Reshaping a nanobody against a bacterial methyltransferase

The surface this nanobody came to cover spans helices, strands and loops of a bacterial class I SAM-dependent methyltransferase, mixing hydrophobic side chains with polar and charged ones. All structures and outcomes here were computed, and none was measured in an assay.

Target sequence: MNYYQNFNSTILDLVEESAVNFCEFGCGAGSLAQAVKKKIPHARYTGVDIAAEPLAQARHVLDNSILLNLDACPRWDENPQLLASRPSEGFDCIVFGDVLEHLYEPEKSVDQAAHWLRPGGCLIASVPNVQHW

Starting nanobody: QVQLVESGGALVQPGGSLRLSCAASGFTFSLFNMRWYRQAPGKEREWVAGMFNFDGSTSYEDSVKGRFTISRDDARNTVYLQMNSLKPEDTAVYYCNVALNEDYWGQGTQVTVSS

Backbone model:
Amino acid sequence: MNYYQNFNSTILDLVEESAVNFCEFGCGAGSLAQAVKKKIPHARYTGVDIAAEPLAQARHVLDNSILLNLDACPRWDENPQLLASRPSEGFDCIVFGDVLEHLYEPEKSVDQAAHWLRPGGCLIASVPNVQHW
Amino acid sequence: QVQLVESGGALVQPGGSLRLSCAASGFTFSLFNMRWYRQAPGKEREWVAGMFNFDGSTSYEDSVKGRFTISRDDARNTVYLQMNSLKPEDTAVYYCNVALNEDYWGQGTQVTVSS
Repeated sequence: MNYYQNFNSTILDLVEESAVNFCEFGCGAGSLAQAVKKKIPHARYTGVDIAAEPLAQARHVLDNSILLNLDACPRWDENPQLLASRPSEGFDCIVFGDVLEHLYEPEKSVDQAAHWLRPGGCLIASVPNVQHW
Repeated sequence: QVQLVESGGALVQPGGSLRLSCAASGFTFSLFNMRWYRQAPGKEREWVAGMFNFDGSTSYEDSVKGRFTISRDDARNTVYLQMNSLKPEDTAVYYCNVALNEDYWGQGTQVTVSS
């Protein structure tokens, strides 16, 4: 099982079947969104990536697709696409998929994610090859 | 106050053409993906066509590829569905959709393809 398949399986084990609203930063072509929707068909999935081609590949699996460079967006509530995608009580799950290690100020993104989660929501981050020699 | 208002549905003969319009308001139209769905009597609503906001790319359900074309006019906040070579199985209520914090739908417009 490759890294992404193992990461997707781990997230699926952690997610309650009552979870509805997901946001993934660094979503690529939407492999995690596809896995989540297979388990939770009513899930609403917002995907954010800097790359347009992977987002276009994910068009049927993402409910919202946002082309965004997080380093250029220090306040999420000032980005109209992020703000319009935010559920009124926050997301059930926010995922940073191999994106935090590329940011100048990752702590700002993590702080905002904490505020954009609903109470009891899940924040998950992956960093490739850091803990697994 | 998101509003989507479909129009242009009509009765047409097989092989005919029809253009549907969806006027949108209450959100920044150009920033979001727009989609068309349809619902035939006794069936579930099904996706027909979609357009991505960031590059204008389009996608279609297999049975309408080559016959239907989705387009948008950002200056008029309107998305269109051009339907050519219509068949009786295209008979349905057609709905416009945008996904923001939740899915928003118009009231639908009836398309009937019959001899």

Numbering runs sequentially along each chain, not by an antibody scheme. Each round altered the best binder so far, called the baseline.

Round 1 changed all three binding loops, with F32L in CDR1, F52D in CDR2 and N101Y in CDR3. The starting nanobody had no reliable placement on the target, so the old residues had no assignable contacts. The changes made predicted binding worse. The variant could not be placed either, leaving the decline unexplained.

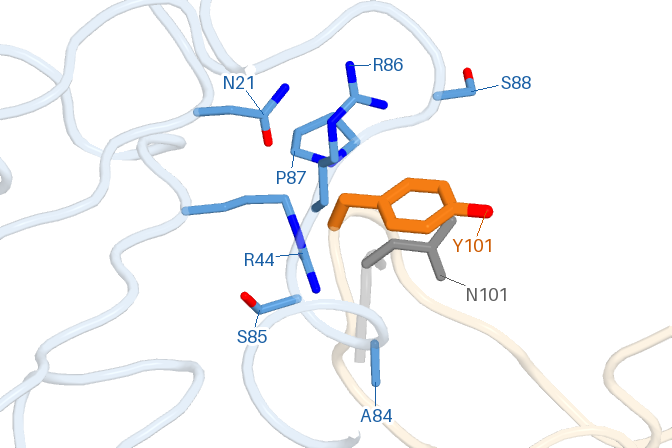
N101Y near target Arg44 and Ala84, with the old side chain gray, the new one orange and target residues blue. Only one of the repeated predictions is pictured each time, with dashes for its possible hydrogen bonds; the text follows the consensus of the predictions, so the two can differ.

Round 2 applied F52W and D55I in CDR2 and L100M in CDR3 to the same unplaced start. Predicted recognition of the target was greatly improved, and this became the baseline. Trp52 lay against target Arg59, and Ile55 grazed target Ala52 and Ala56. Met100 rested on target Ala84, its backbone hydrogen-bonding to target Arg44 and Asn64. Added nonpolar surface may have helped, though no single change can take the credit.

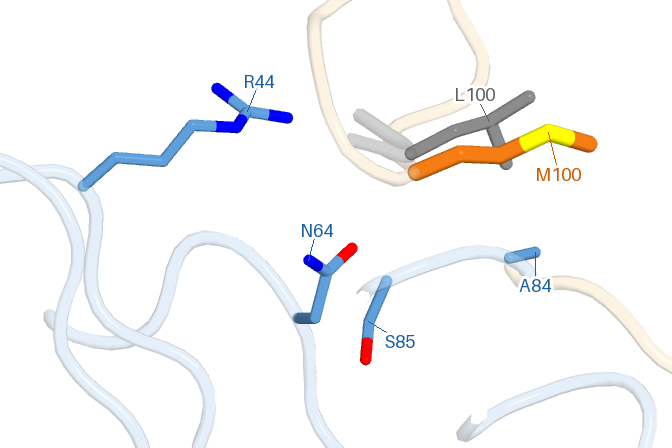
L100M beside target Arg44, Asn64 and Ala84.

Round 3 tried S57T in CDR2, where the serine hydrogen-bonded to target Arg59. The variant was predicted to lose affinity. Thr57 made no lasting contact, and binder Phe54 left target Ala56, although binder Asn33 gained a hydrogen bond to target Ser65. Threonine's extra methyl may have turned the hydroxyl away from the arginine.

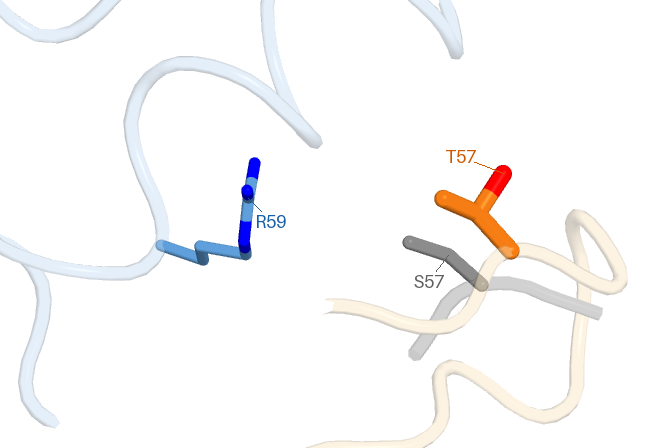
S57T beside target Arg59.

Round 4 made F29V at a CDR1 position with no persistent target contact. It was predicted to benefit binding and was kept. Val29 also stayed off the target, while binder Leu31 lost its backbone hydrogen bond to target Gln81. These contacts do not explain the gain.

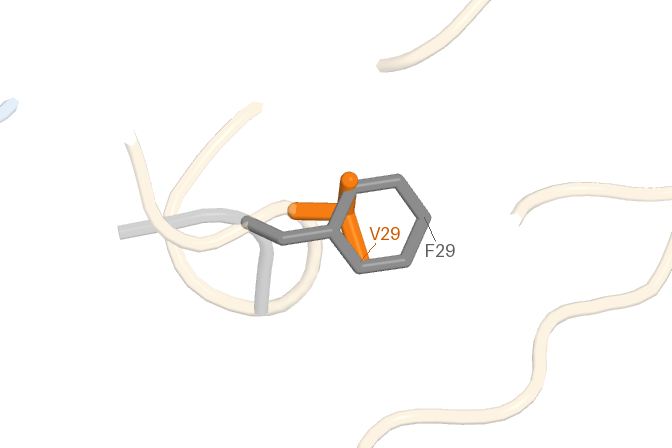
F29V, with no target residue close enough to draw.

Round 5 combined N33D in CDR1 with N53G and I55Y in CDR2. On the target, the old residues respectively hydrogen-bonded to the Ser65 backbone, hydrogen-bonded to Gln81 and leaned on Ala52. The trio rendered the modelled binder far less sticky. Asp33 still bonded to target Ser65, and Tyr55 bonded to the backbone of target Ala52 and Glu53, but Gly53 had no partner. Binder Ser59 and Glu102 also lost bonds to the target's arginines, suggesting a wider disturbance.

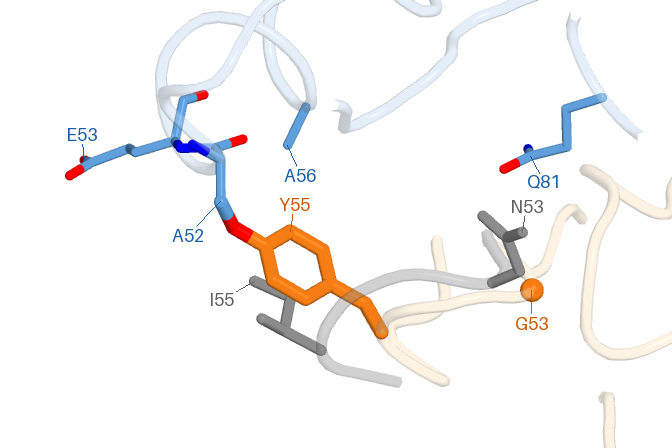
I55Y and N53G with target Ala52, Glu53 and Gln81.

Round 6 put D103P into CDR3, replacing an aspartate that formed a salt bridge with target Arg44 while sitting near target Asp63. The result was a large predicted loss of binding, with no dependable pose. Proline removes the charge and constrains the backbone, and either could have mattered.

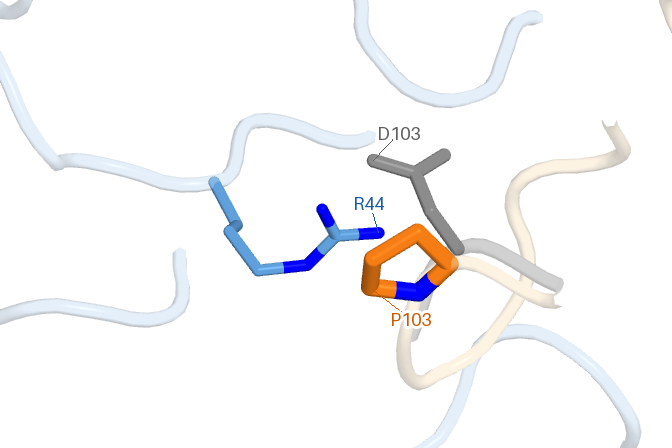
D103P beside target Arg44.

Round 7 paired W52K with M100D. Trp52 had covered target Arg59, and Met100 had engaged target Arg44, Asn64 and Ala84. The pair made computed binding far worse, and the variant could not be placed. Lysine facing arginine plausibly brought repulsion, while aspartate seems a poor partner for alanine.

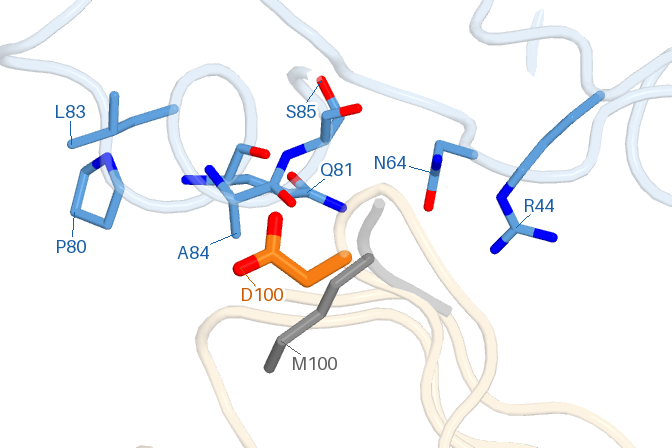
M100D near target Arg44, Asn64 and Ala84, overlaid on the baseline pose.

Round 8 introduced N33I and I55W, where the asparagine bonded to the target's Ser65 backbone and the isoleucine touched target Ala52. Predicted recognition was far poorer than the baseline's, and no clear binding arrangement emerged. The lost polar side chain, the added bulk or both may have been responsible.

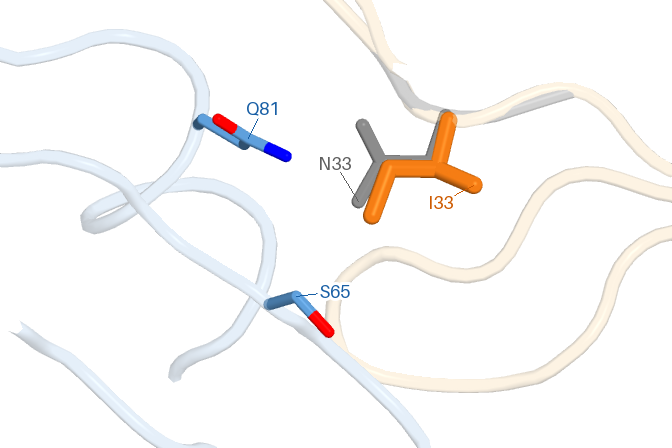
N33I near target Ser65 and Gln81, overlaid on the baseline pose.

Round 9 brought A99P and D103K into CDR3. Ala99 had brushed target Arg44, Asp63 and Asn64, and Asp103 held the salt bridge. The variant was expected to lose much of its affinity and had no reliable placement. Reversing the charge beside target Arg44 was a plausible cause, though proline may also have distorted the loop.

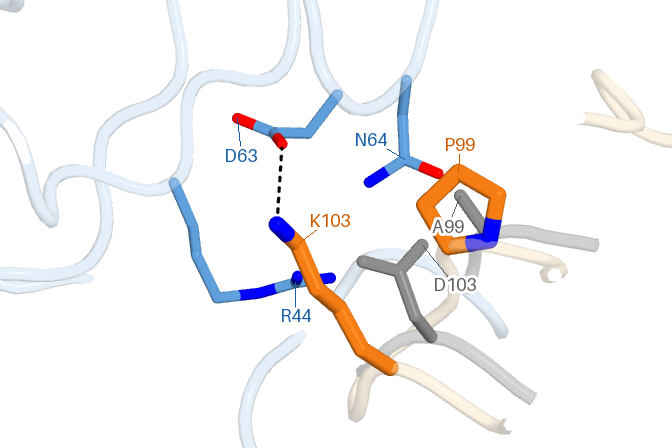
A99P and D103K with target Arg44, Asp63 and Asn64.

Round 10 tried L31V in CDR1 and T58Q in CDR2. Leu31 only skimmed target Gln81, and Thr58 had no regular partner. The pair was predicted to be beneficial and joined the baseline. Val31 settled against target Pro80, while Gln58 remained out of contact. A better hydrophobic fit may explain the gain, but neither change was tried alone.

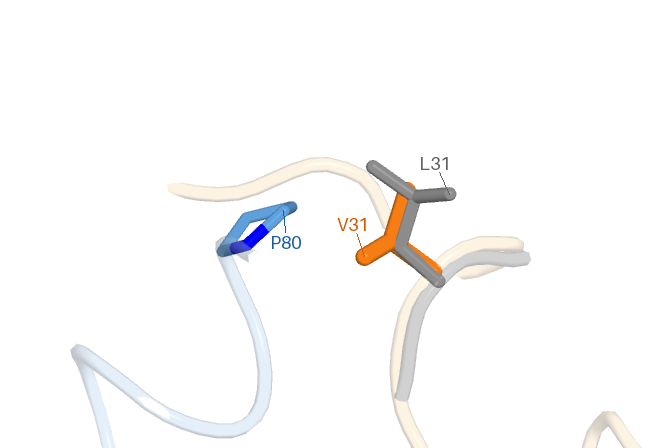
L31V beside target Pro80.

Round 11 made M100E and N101D. Both old residues hydrogen-bonded to target Arg44 through their backbones and met target Ala84, Met100 by packing and Asn101 by a backbone-to-backbone bond. The changes left the modelled binder far less sticky, without a trustworthy pose. Burying two acidic groups may have cost more than the nearby arginine could repay.

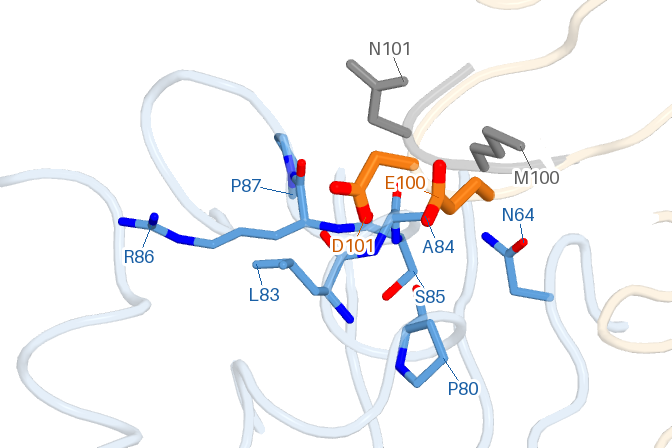
M100E and N101D near target Asn64 and Ala84, overlaid on the baseline pose.

Round 12 tested A99T, where the alanine lightly touched target Arg44, Asp63 and Asn64. The computed result was a large loss of binding. Thr99 pressed against target Asp63, and binder Met100 and Glu102 lost their backbone bonds to target Arg44. The larger, branched side chain probably pushed CDR3 out of position.

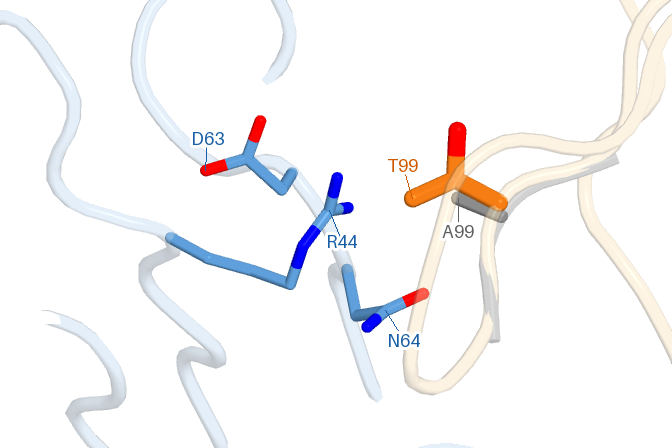
A99T with target Arg44, Asp63 and Asn64.

Round 13 combined V31L and W52A, at positions resting on target Pro80 and Arg59 respectively. Together they made predicted binding far worse. Leu31 still reached target Pro80 and added a backbone bond to target Gln81, but the new alanine had no stable contact, and binder Phe54 and Ile55 lost some packing. Removing the broad tryptophan ring seems the likelier cause, though it was not isolated.

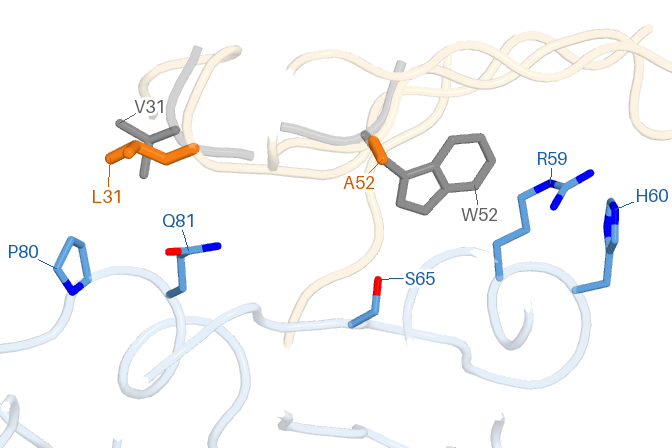
V31L and W52A with target Arg59, Pro80 and Gln81.

Round 14 grouped W52A, N101A and D103N. Trp52 lay on target Arg59, Asn101 made backbone bonds to target Arg44 and Ala84, and Asp103 supplied the salt bridge. Computed recognition was far poorer, with no credible placement. Weakening the hold on both arginines at once could account for that.

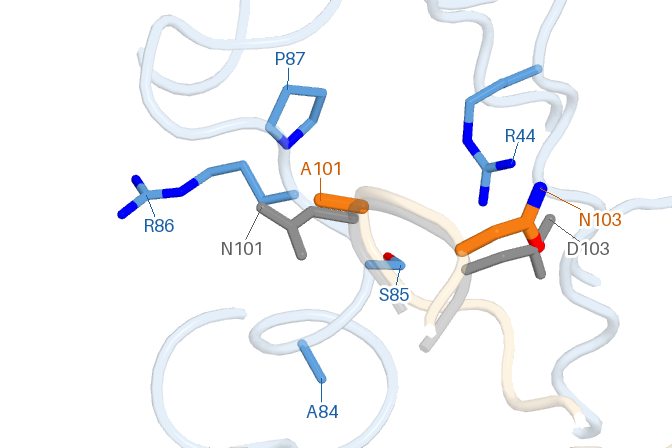
N101A and D103N near target Arg44 and Ala84.

Round 15 made F54Y in CDR2, where the ring nestled among target Ala52, Leu55, Ala56, Ser65 and Leu67. The variant was predicted to lose affinity. Tyr54 hydrogen-bonded to target Ser65 but gave up target Ala52, and binder Ser59 lost its bond to target Arg59. Fitting a hydroxyl into this mostly nonpolar patch may have shifted the loop.

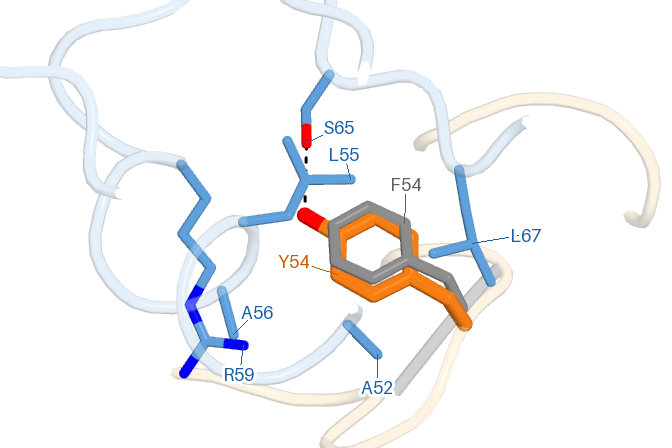
F54Y among target Ala52, Leu55, Ala56, Ser65 and Leu67.

Round 16 tried E102Y in CDR3, where the glutamate's backbone bonded to target Arg44. The change was predicted to be detrimental. Tyr102 lost that bond and made only glancing contact with the arginine. Glutamate's negative charge may have helped hold the loop there.

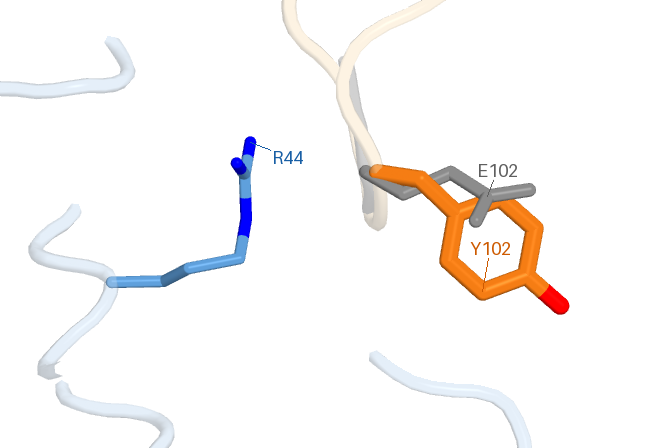
E102Y beside target Arg44.

Round 17 combined F32L, N53D and F54P. Phe32 lay against target Gln81 and Ala84, Asn53 bonded to that glutamine, and Phe54 filled the nonpolar patch. The set rendered the modelled binder far less sticky. Leu32 kept both partners, but Asp53 and Pro54 merely brushed target Gln81. New contacts elsewhere, including binder Trp47 on target Arg59, apparently could not make up for the vacated patch and lost hydrogen bonds.

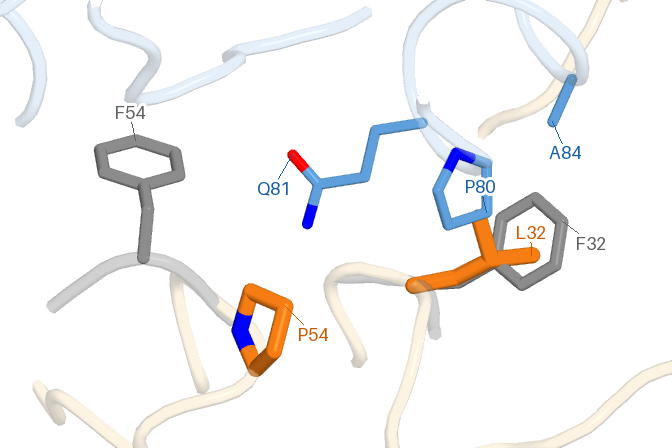
F54P and F32L near target Pro80, Gln81 and Ala84, with the baseline overlaid on the variant's pose.

Round 18 paired N101D with D103K. Both old residues engaged target Arg44, and Asn101 also bonded to target Ala84. The predicted result was a large loss of binding, with no settled pose. As in every replacement of Asp103, losing the salt bridge probably contributed.

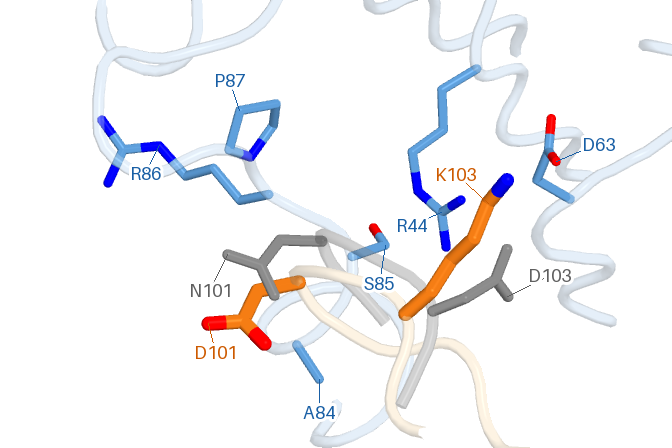
N101D and D103K near target Arg44, Asp63 and Ala84, overlaid on the baseline pose.

The best design came from round 10 and carried F29V, L31V, F52W, D55I, T58Q and L100M. It had a confidently modelled interface and was predicted to bind far better than the start.

Final nanobody: QVQLVESGGALVQPGGSLRLSCAASGFTVSVFNMRWYRQAPGKEREWVAGMWNFIGSQSYEDSVKGRFTISRDDARNTVYLQMNSLKPEDTAVYYCNVAMNEDYWGQGTQVTVSS

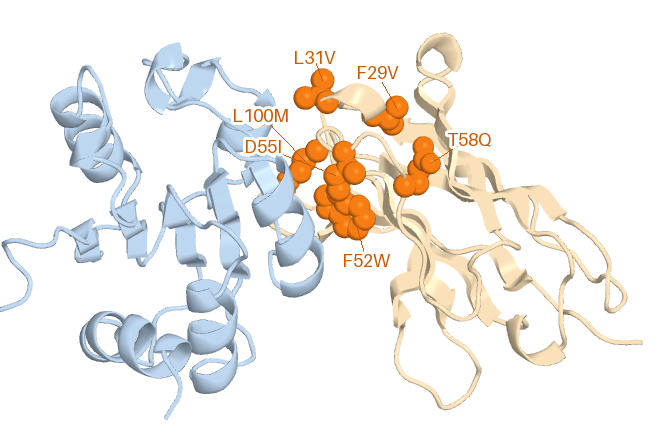
The final complex, with the target pale blue, the binder pale orange and side chains that differ from the start as orange spheres.

The predictions favor a binder that holds both target arginines and covers the nonpolar patch around target Leu55 and Leu67. In CDR2, that means phenylalanine at 54 for the patch, hydrophobic Ile55 beside it, and the broad Trp52 ring against target Arg59, supported by serines at 57 and 59. In CDR3, they favor a small residue at 99, methionine at 100 and aspartate at 103, with the backbone of 100 to 102 bonding to target Arg44. Binder Val31 and Phe32 add packing, and Asn33 and Asn53 add neutral hydrogen bonds, though none of these was changed alone.

The predictions argue against threonine at binder positions 57 or 99, tyrosine at 54 or 102, and replacing Asp103. Less directly, the combined changes argue against acidic residues at 100 and 101, and small or charged ones at 52.